Side-chain changes in a minibinder against an Odoribacteraceae sigma-70 factor

The target was a DNA-directed RNA polymerase sigma-70 factor from Odoribacteraceae. Its site was a broad, mostly helical surface, with aromatic and aliphatic side chains set among charged and polar ones.

Target sequence: MFSEDQFMSQINRKETRAFKILFEDFYTPLVIYALRFVEEQSTAEDIVQELITDLWESPNKYASFIAFRSFLYHSVRNRCLNYLKHKEVEKRYISYTMAHANASDEDEQQEIEEEVYRLLFKAIRELPEKCKAVFELHLAGKKNEEIASTLQISILTVKSQKQKALRQLKEKMGNLFYILLFLEII

The binder, 64 residues long, met this surface with two helices and their flanking loops.

Starting sequence: MLRFSRFLRRILRVLRSLFDISEPPPPEDARAFRQALDLLRRSETAYDRMQRRHGGRFGPPPRR

Every structure and binding outcome here was predicted from a modeled interface, not measured. Each candidate was made from, and compared with, the best design up to that point, called the parent sequence.

1. Basically, L18I left predicted binding where it was. In the binder's first helix, Leu18 lay against target Phe135, His138, Lys162 and Leu166, and isoleucine reached the same residues. Moving the branch point of a similarly sized side chain seemed to matter little, and the change was not kept.

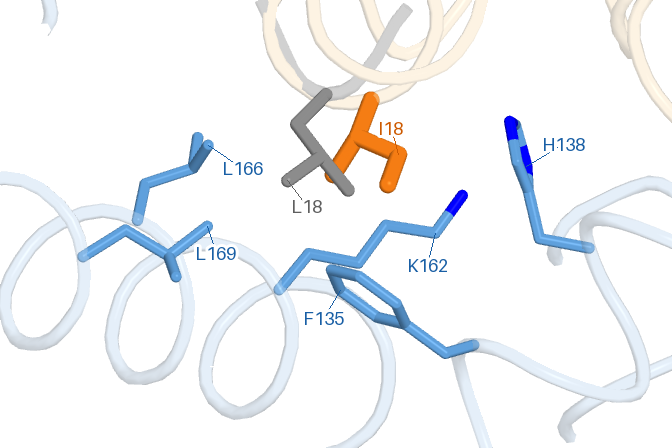
L18I beside target Phe135, His138, Lys162 and Leu166, with the old side chain gray, the new one orange and target residues blue. The close-ups each come from a single predicted structure, whose polar contacts are dashed; the description keeps to bonds found in a majority of the models.

2. Carrying L2Y, the binder was predicted to bind like the parent sequence. Leu2, in the binder's N-terminal loop, had rested on target Leu183, whereas tyrosine found no lasting partner. That contact appeared dispensable, and the parent sequence stayed.

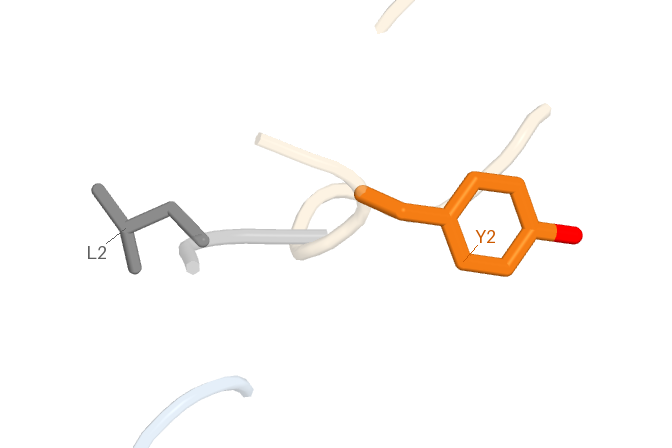
L2Y, with the old binder laid onto the new pose and no target residue near enough to draw.

3. When F4I+R16N was introduced into the parent sequence, modeled binding was left essentially unchanged. Binder loop residue Phe4 had covered target Leu180 and Leu183, while isoleucine only grazed Leu180 and nearby polar residues. In the first helix, Arg16 had hydrogen-bonded to the backbone of target Leu181 and leaned on Glu184 and Ile185; the shorter asparagine scarcely reached Leu181. The contacts did not explain why these losses cost so little. Neither change was kept.

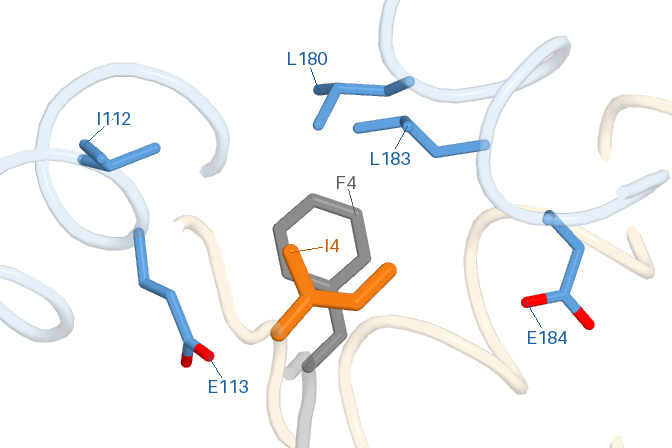
F4I near target Glu113, Leu180, Leu183 and Glu184.

4. In silico, the R16M variant's affinity was on par with that of the parent sequence. Methionine offered target Leu181 a nonpolar contact in place of arginine's hydrogen bond. Together with the previous candidate, this suggested that the bond was not essential. The binder retained Arg16.

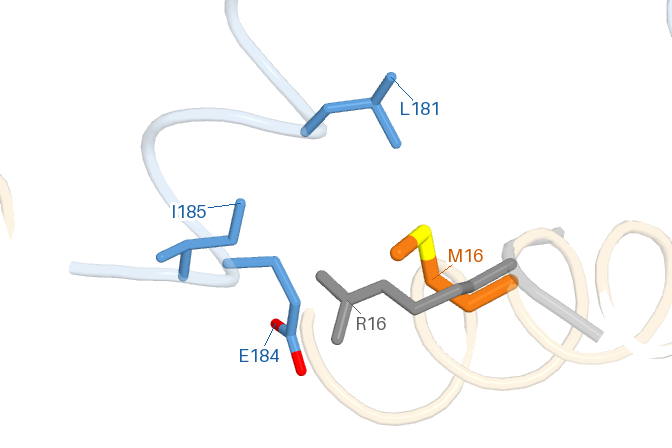
R16M beside target Leu181, Glu184 and Ile185.

5. Basically, A46L pushed predicted binding neither up nor down. Ala46, in the binder's second helix, faced target Phe23 and Tyr27. Leucine kept these and reached Gln49, while binder Arg41 gained a salt bridge to target Glu136. There was apparently room for a larger side chain but no reward for it, and alanine stayed.

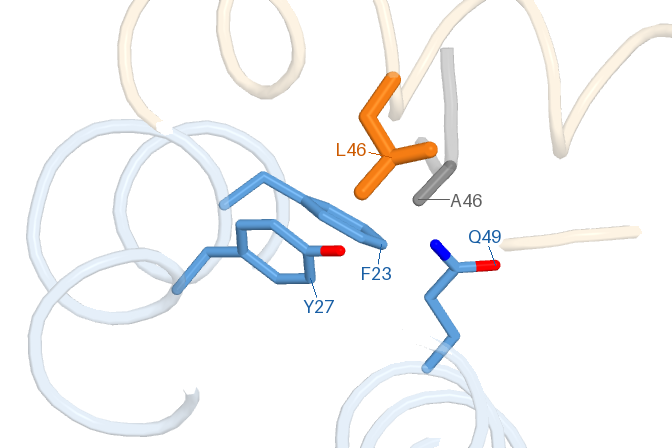
A46L with target Phe23, Tyr27 and Gln49.

6. Carrying L18F, the binder was predicted to bind better than the parent sequence. Phenylalanine kept target Phe135, His138 and Lys162, exchanged Leu166 for Val134, and added a backbone hydrogen bond to His138. Its neighbors shifted too: binder Val14 moved from target Leu139 to Phe135, binder Phe19 left target Leu181 for Ala165 and Leu169, and binder Arg16 lost its hydrogen bond. Since isoleucine had made no difference, the larger, flat ring probably filled this partly aromatic pocket better than either aliphatic side chain. L18F was carried forward.

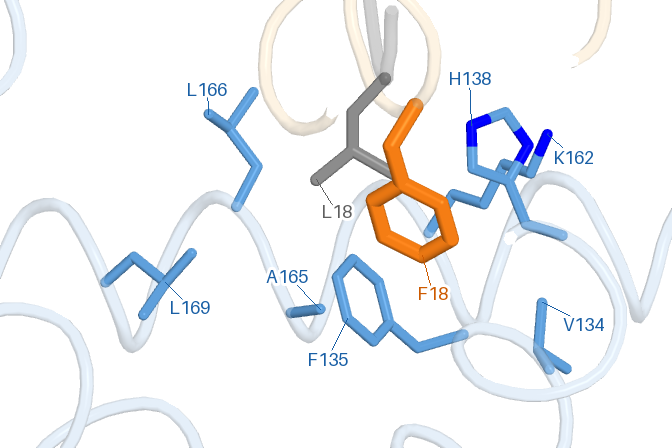
L18F among target Val134, Phe135, His138, Lys162 and Leu166.

7. When L8H+G59L was introduced, predicted binding was greatly weakened. Leu8, in the binder's first helix, had nestled against target Glu113, Val116 and Tyr117, while Gly59, in the binder's tail, had no regular partner. The candidate could not be placed reliably on the target, so its contacts were unknown. A polar ring in leucine's place was a plausible cause, though the tail change could not be excluded. Both were dropped.

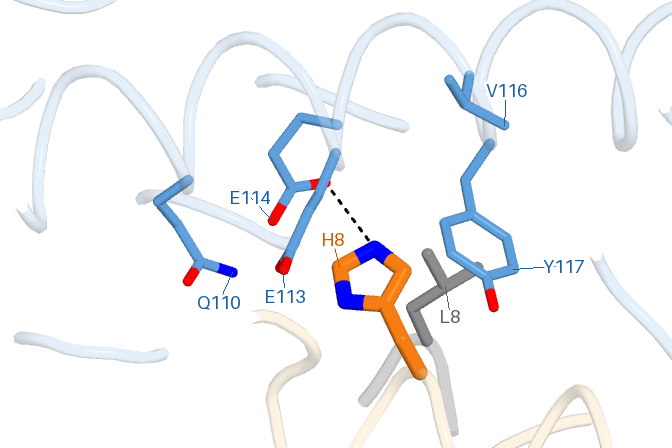
L8H near target Glu113, Glu114, Val116 and Tyr117.

8. In silico, the L8A+I11R variant's affinity declined steeply relative to the parent sequence. Binder Ile11, a helical turn from Leu8, had touched target Phe121, and again no trustworthy bound arrangement emerged. Shrinking one hydrophobic side chain and charging the next likely spoiled this face of the helix, but their shares could not be separated. The pair was discarded.

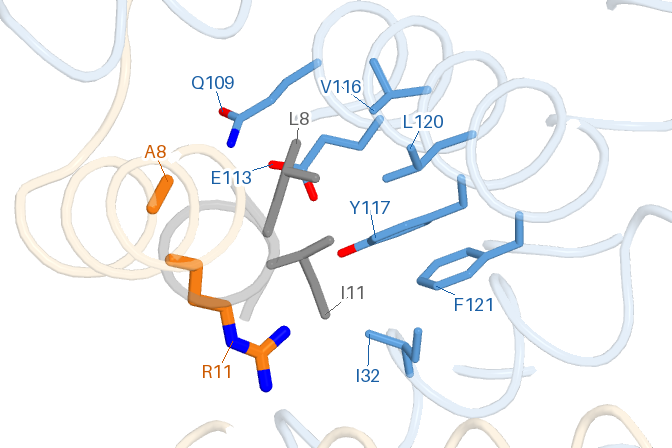
L8A+I11R laid onto the earlier design's pose, with target Val116, Tyr117, Leu120 and Phe121.

9. Basically, A46I+R57D did not move predicted binding. Binder Ala46 only brushed target Phe23 in this parent sequence, and isoleucine engaged Phe23, Tyr27 and Gln49. In the binder's tail, aspartate skimmed target Thr16 and Trp56 where Arg57 had held nothing, but binder Phe58 lost target Phe23 and Ile52. Gains and losses may have canceled, and neither change was adopted.

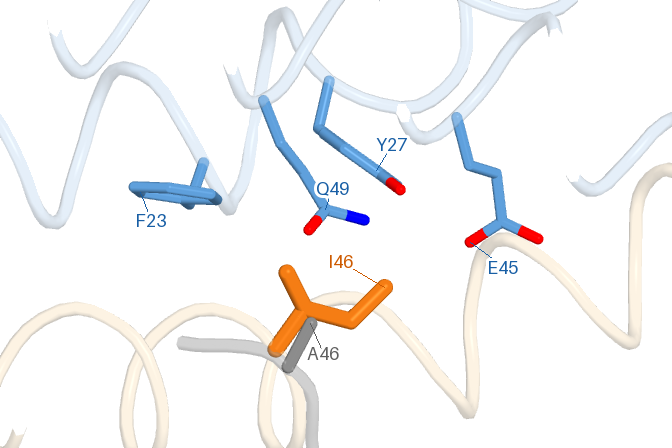
A46I with target Phe23, Tyr27, Glu45 and Gln49.

10. Carrying L39I+R57E, the binder was expected to bind better than the parent sequence. At position 39 of the second helix, isoleucine kept target Thr28, Val31 and Gln41 and traded Glu45 for Tyr27, arguably a better neighbor for a hydrocarbon. Binder Glu57 made only glancing contact with target Thr16. Elsewhere, binder Leu8 gained a backbone hydrogen bond to target Tyr117, and binder Ala46 and Met50 reached target Gln49 and Ile52, respectively, as binder Phe58 lost contacts. Neither change was tested alone, so the credit belonged to the pair, and both were carried forward.

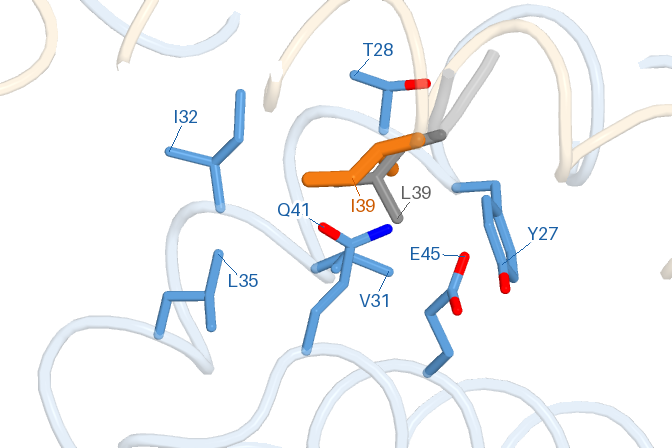
L39I beside target Tyr27, Thr28, Val31, Gln41 and Glu45.

11. When L12W+L37A was introduced, modeled binding was weakened. In the first helix, Leu12 had met target Leu180, and tryptophan spread over Phe177, Leu181 and Glu184 as well. In the second, alanine still touched target Phe121, with less surface to offer than Leu37. Among other shifts, binder Phe19 lost target Phe177 and binder Leu8 lost its backbone hydrogen bond. Crowding by tryptophan or thinner packing by alanine could have been responsible, and neither was kept.

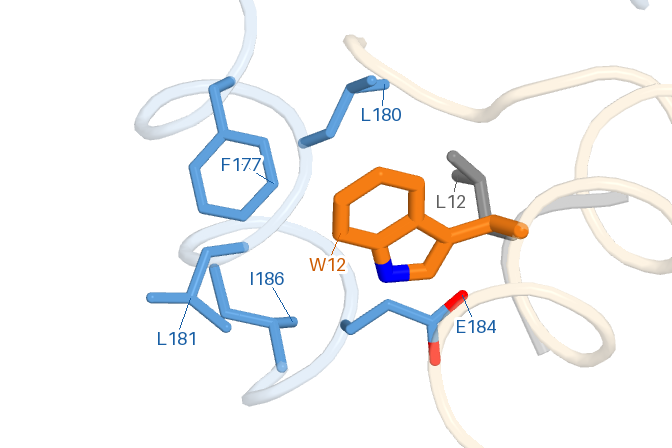
L12W against target Phe177, Leu180, Leu181 and Glu184.

12. In silico, the D20F+S22D variant's affinity improved over the parent sequence. Neither Asp20, at the end of the binder's first helix, nor Ser22, in the following loop, had held a stable contact. Phenylalanine settled among target Leu166, Tyr178, Leu181 and Phe182. Aspartate lay along target Lys143 and Asn144 and hydrogen-bonded to the Asn144 backbone. A ring on a hydrophobic patch and an acid beside a lysine both made chemical sense, and either or both may have helped. The pair entered the parent sequence.

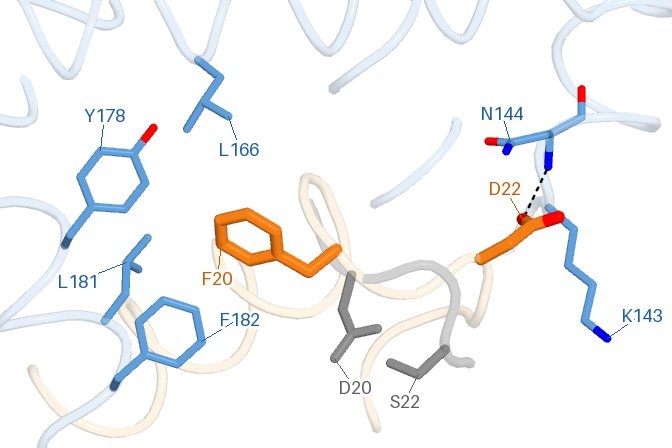
D20F+S22D with target Lys143, Asn144, Leu166, Tyr178, Leu181 and Phe182.

13. Basically, F19H pushed predicted binding downward. Phe19, in the binder's first helix, had spanned target Ala165, Leu166, Leu169 and Phe177, whereas histidine held only Ala165 and Leu166. The salt bridge from binder Arg9 to target Glu184 also disappeared. The smaller, more polar ring presumably suited this nonpolar pocket poorly, and phenylalanine stayed.

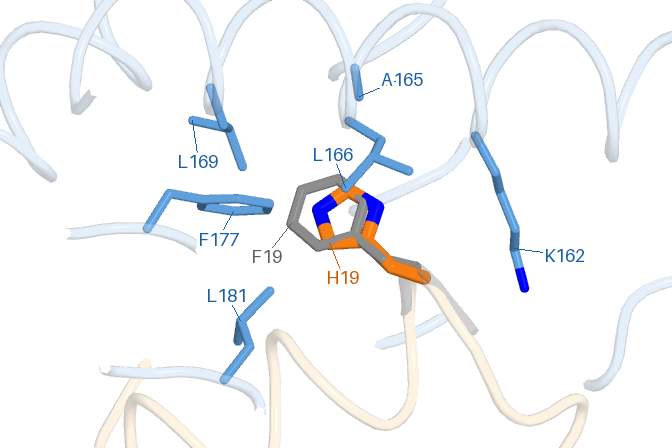
F19H among target Ala165, Leu166, Leu169 and Phe177.

14. Carrying D38S+L40Q, the binder was predicted to bind much as the parent sequence did. In the second helix, serine preserved the hydrogen bond from position 38 to target Gln41. Binder Leu40 had lain against target Phe121 and Arg125; glutamine kept Phe121 and hydrogen-bonded to Thr28 and the Glu24 backbone. New polar bonds may have offset the lost packing. The changes were not retained.

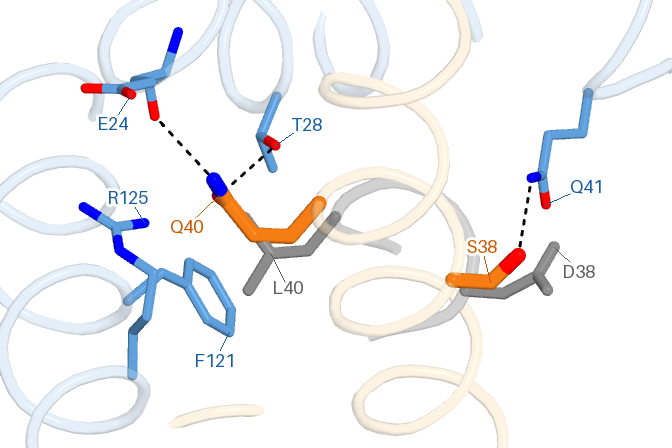
D38S+L40Q with target Glu24, Thr28, Gln41, Phe121 and Arg125.

15. When L8Q+S17A was introduced, computed binding was weakened. Glutamine stayed on target Tyr117 and hydrogen-bonded to Glu114, but gave up leucine's contacts with Glu113 and Val116. The binder's N-terminal loop rearranged, with its Ser5 losing hydrogen bonds to target Glu113. Farther along the first helix, alanine could not replace the hydrogen bond from Ser17 to target His138. The result fitted a need for a sizable hydrophobe at position 8, although the missing hydroxyl may also have counted. Both changes were dropped.

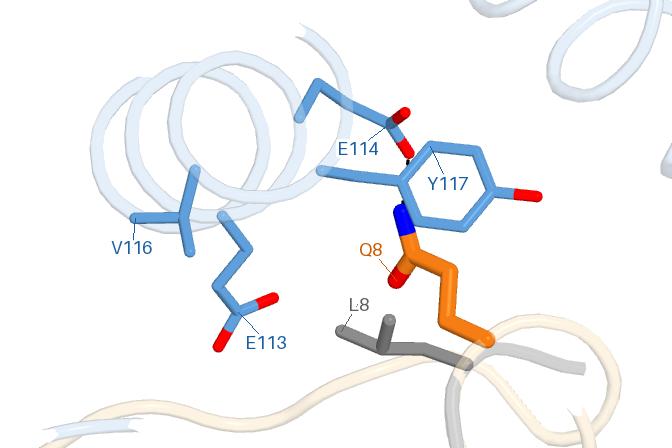
L8Q beside target Glu113, Glu114, Val116 and Tyr117.

16. In silico, the Q35N+R49N variant's affinity matched that of the parent sequence. In the second helix, Gln35 had hydrogen-bonded to target Gln41, and binder Arg49 had just reached target Gln49. Neither asparagine kept a lasting contact, which suggested that these interactions contributed little. The parent sequence stood.

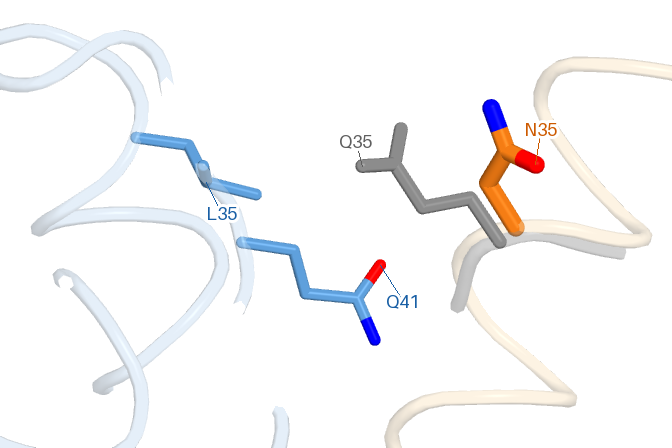
Q35N near target Leu35 and Gln41.

17. Basically, I39E drove predicted binding down. Glutamate formed hydrogen bonds with target Thr28 and Gln41, but lost isoleucine's contact with Tyr27 and brought its negative charge close to Glu45. Repulsion, along with the cost of burying a charge beside target Val31, probably outweighed the new bonds. Neither leucine nor isoleucine would have paid those costs, and the binder kept Ile39.

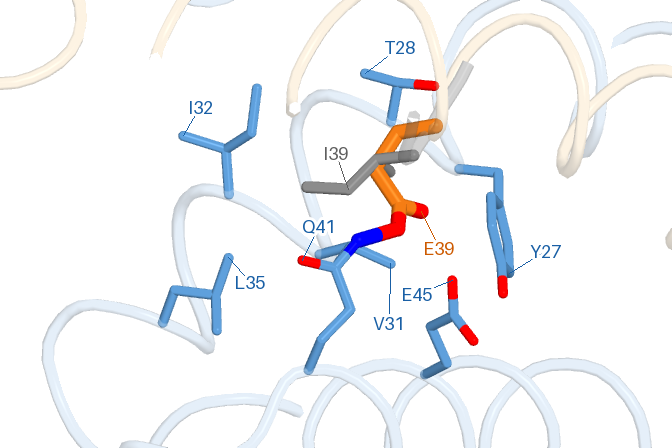
I39E with target Tyr27, Thr28, Val31, Gln41 and Glu45.

18. Carrying Y47V+R64V, the binder was expected to bind like the parent sequence. Tyr47, in its second helix, had covered target Lys20 and Phe23, and valine kept only Phe23. At the binder's C-terminus, valine lost the faint contacts of Arg64 with target Glu57, Ser58 and Pro59. Salt bridges from binder Arg9 and Arg13 to target Glu184 also vanished, so these seemed expendable. Neither change was adopted.

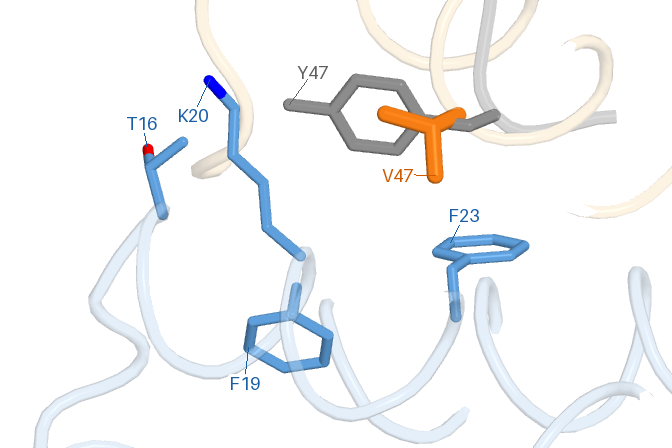
Y47V near target Thr16, Phe19, Lys20 and Phe23.

The best design overall was candidate 12, which carried L18F+D20F+S22D+L39I+R57E relative to the start. It was predicted to bind far better than the starting sequence, and its interface was modeled with confidence.

Final sequence: MLRFSRFLRRILRVLRSFFFIDEPPPPEDARAFRQALDILRRSETAYDRMQRRHGGEFGPPPRR

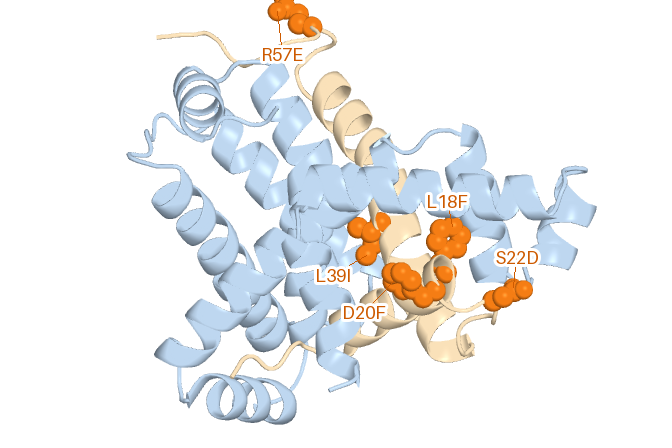
The whole final complex, with the target pale blue, the binder pale orange and side chains that differ from the start as orange spheres.

The predictions favored a binder whose first helix ended in aromatic side chains: Phe18 against target Val134, Phe135 and His138, and binder Phe19 against target Ala165, Leu169 and Phe177. Single changes supported both. They also favored, as a pair, binder Phe20 on the patch around target Tyr178 and Phe182 and binder Asp22 beside target Lys143 and Asn144. Leucine at binder position 8, facing target Val116 and Tyr117, appeared important, though it was never changed alone. On the second helix, position 39 was best served by an uncharged, branched hydrophobe near target Tyr27 and Val31, with isoleucine preferred when accompanied by R57E.

The predictions disfavored histidine at binder position 19, an acid at 39 next to target Glu45, the L12W+L37A pair, and every combination that made position 8 small or polar. Extra bulk at 46 brought no modeled gain, and the changes tried at 2, 4, 16, 35, 38, 40, 47, 49 and 64 were tolerated. Overall, the models favored covering this target's hydrophobic patches with well-fitted nonpolar side chains and keeping like charges apart.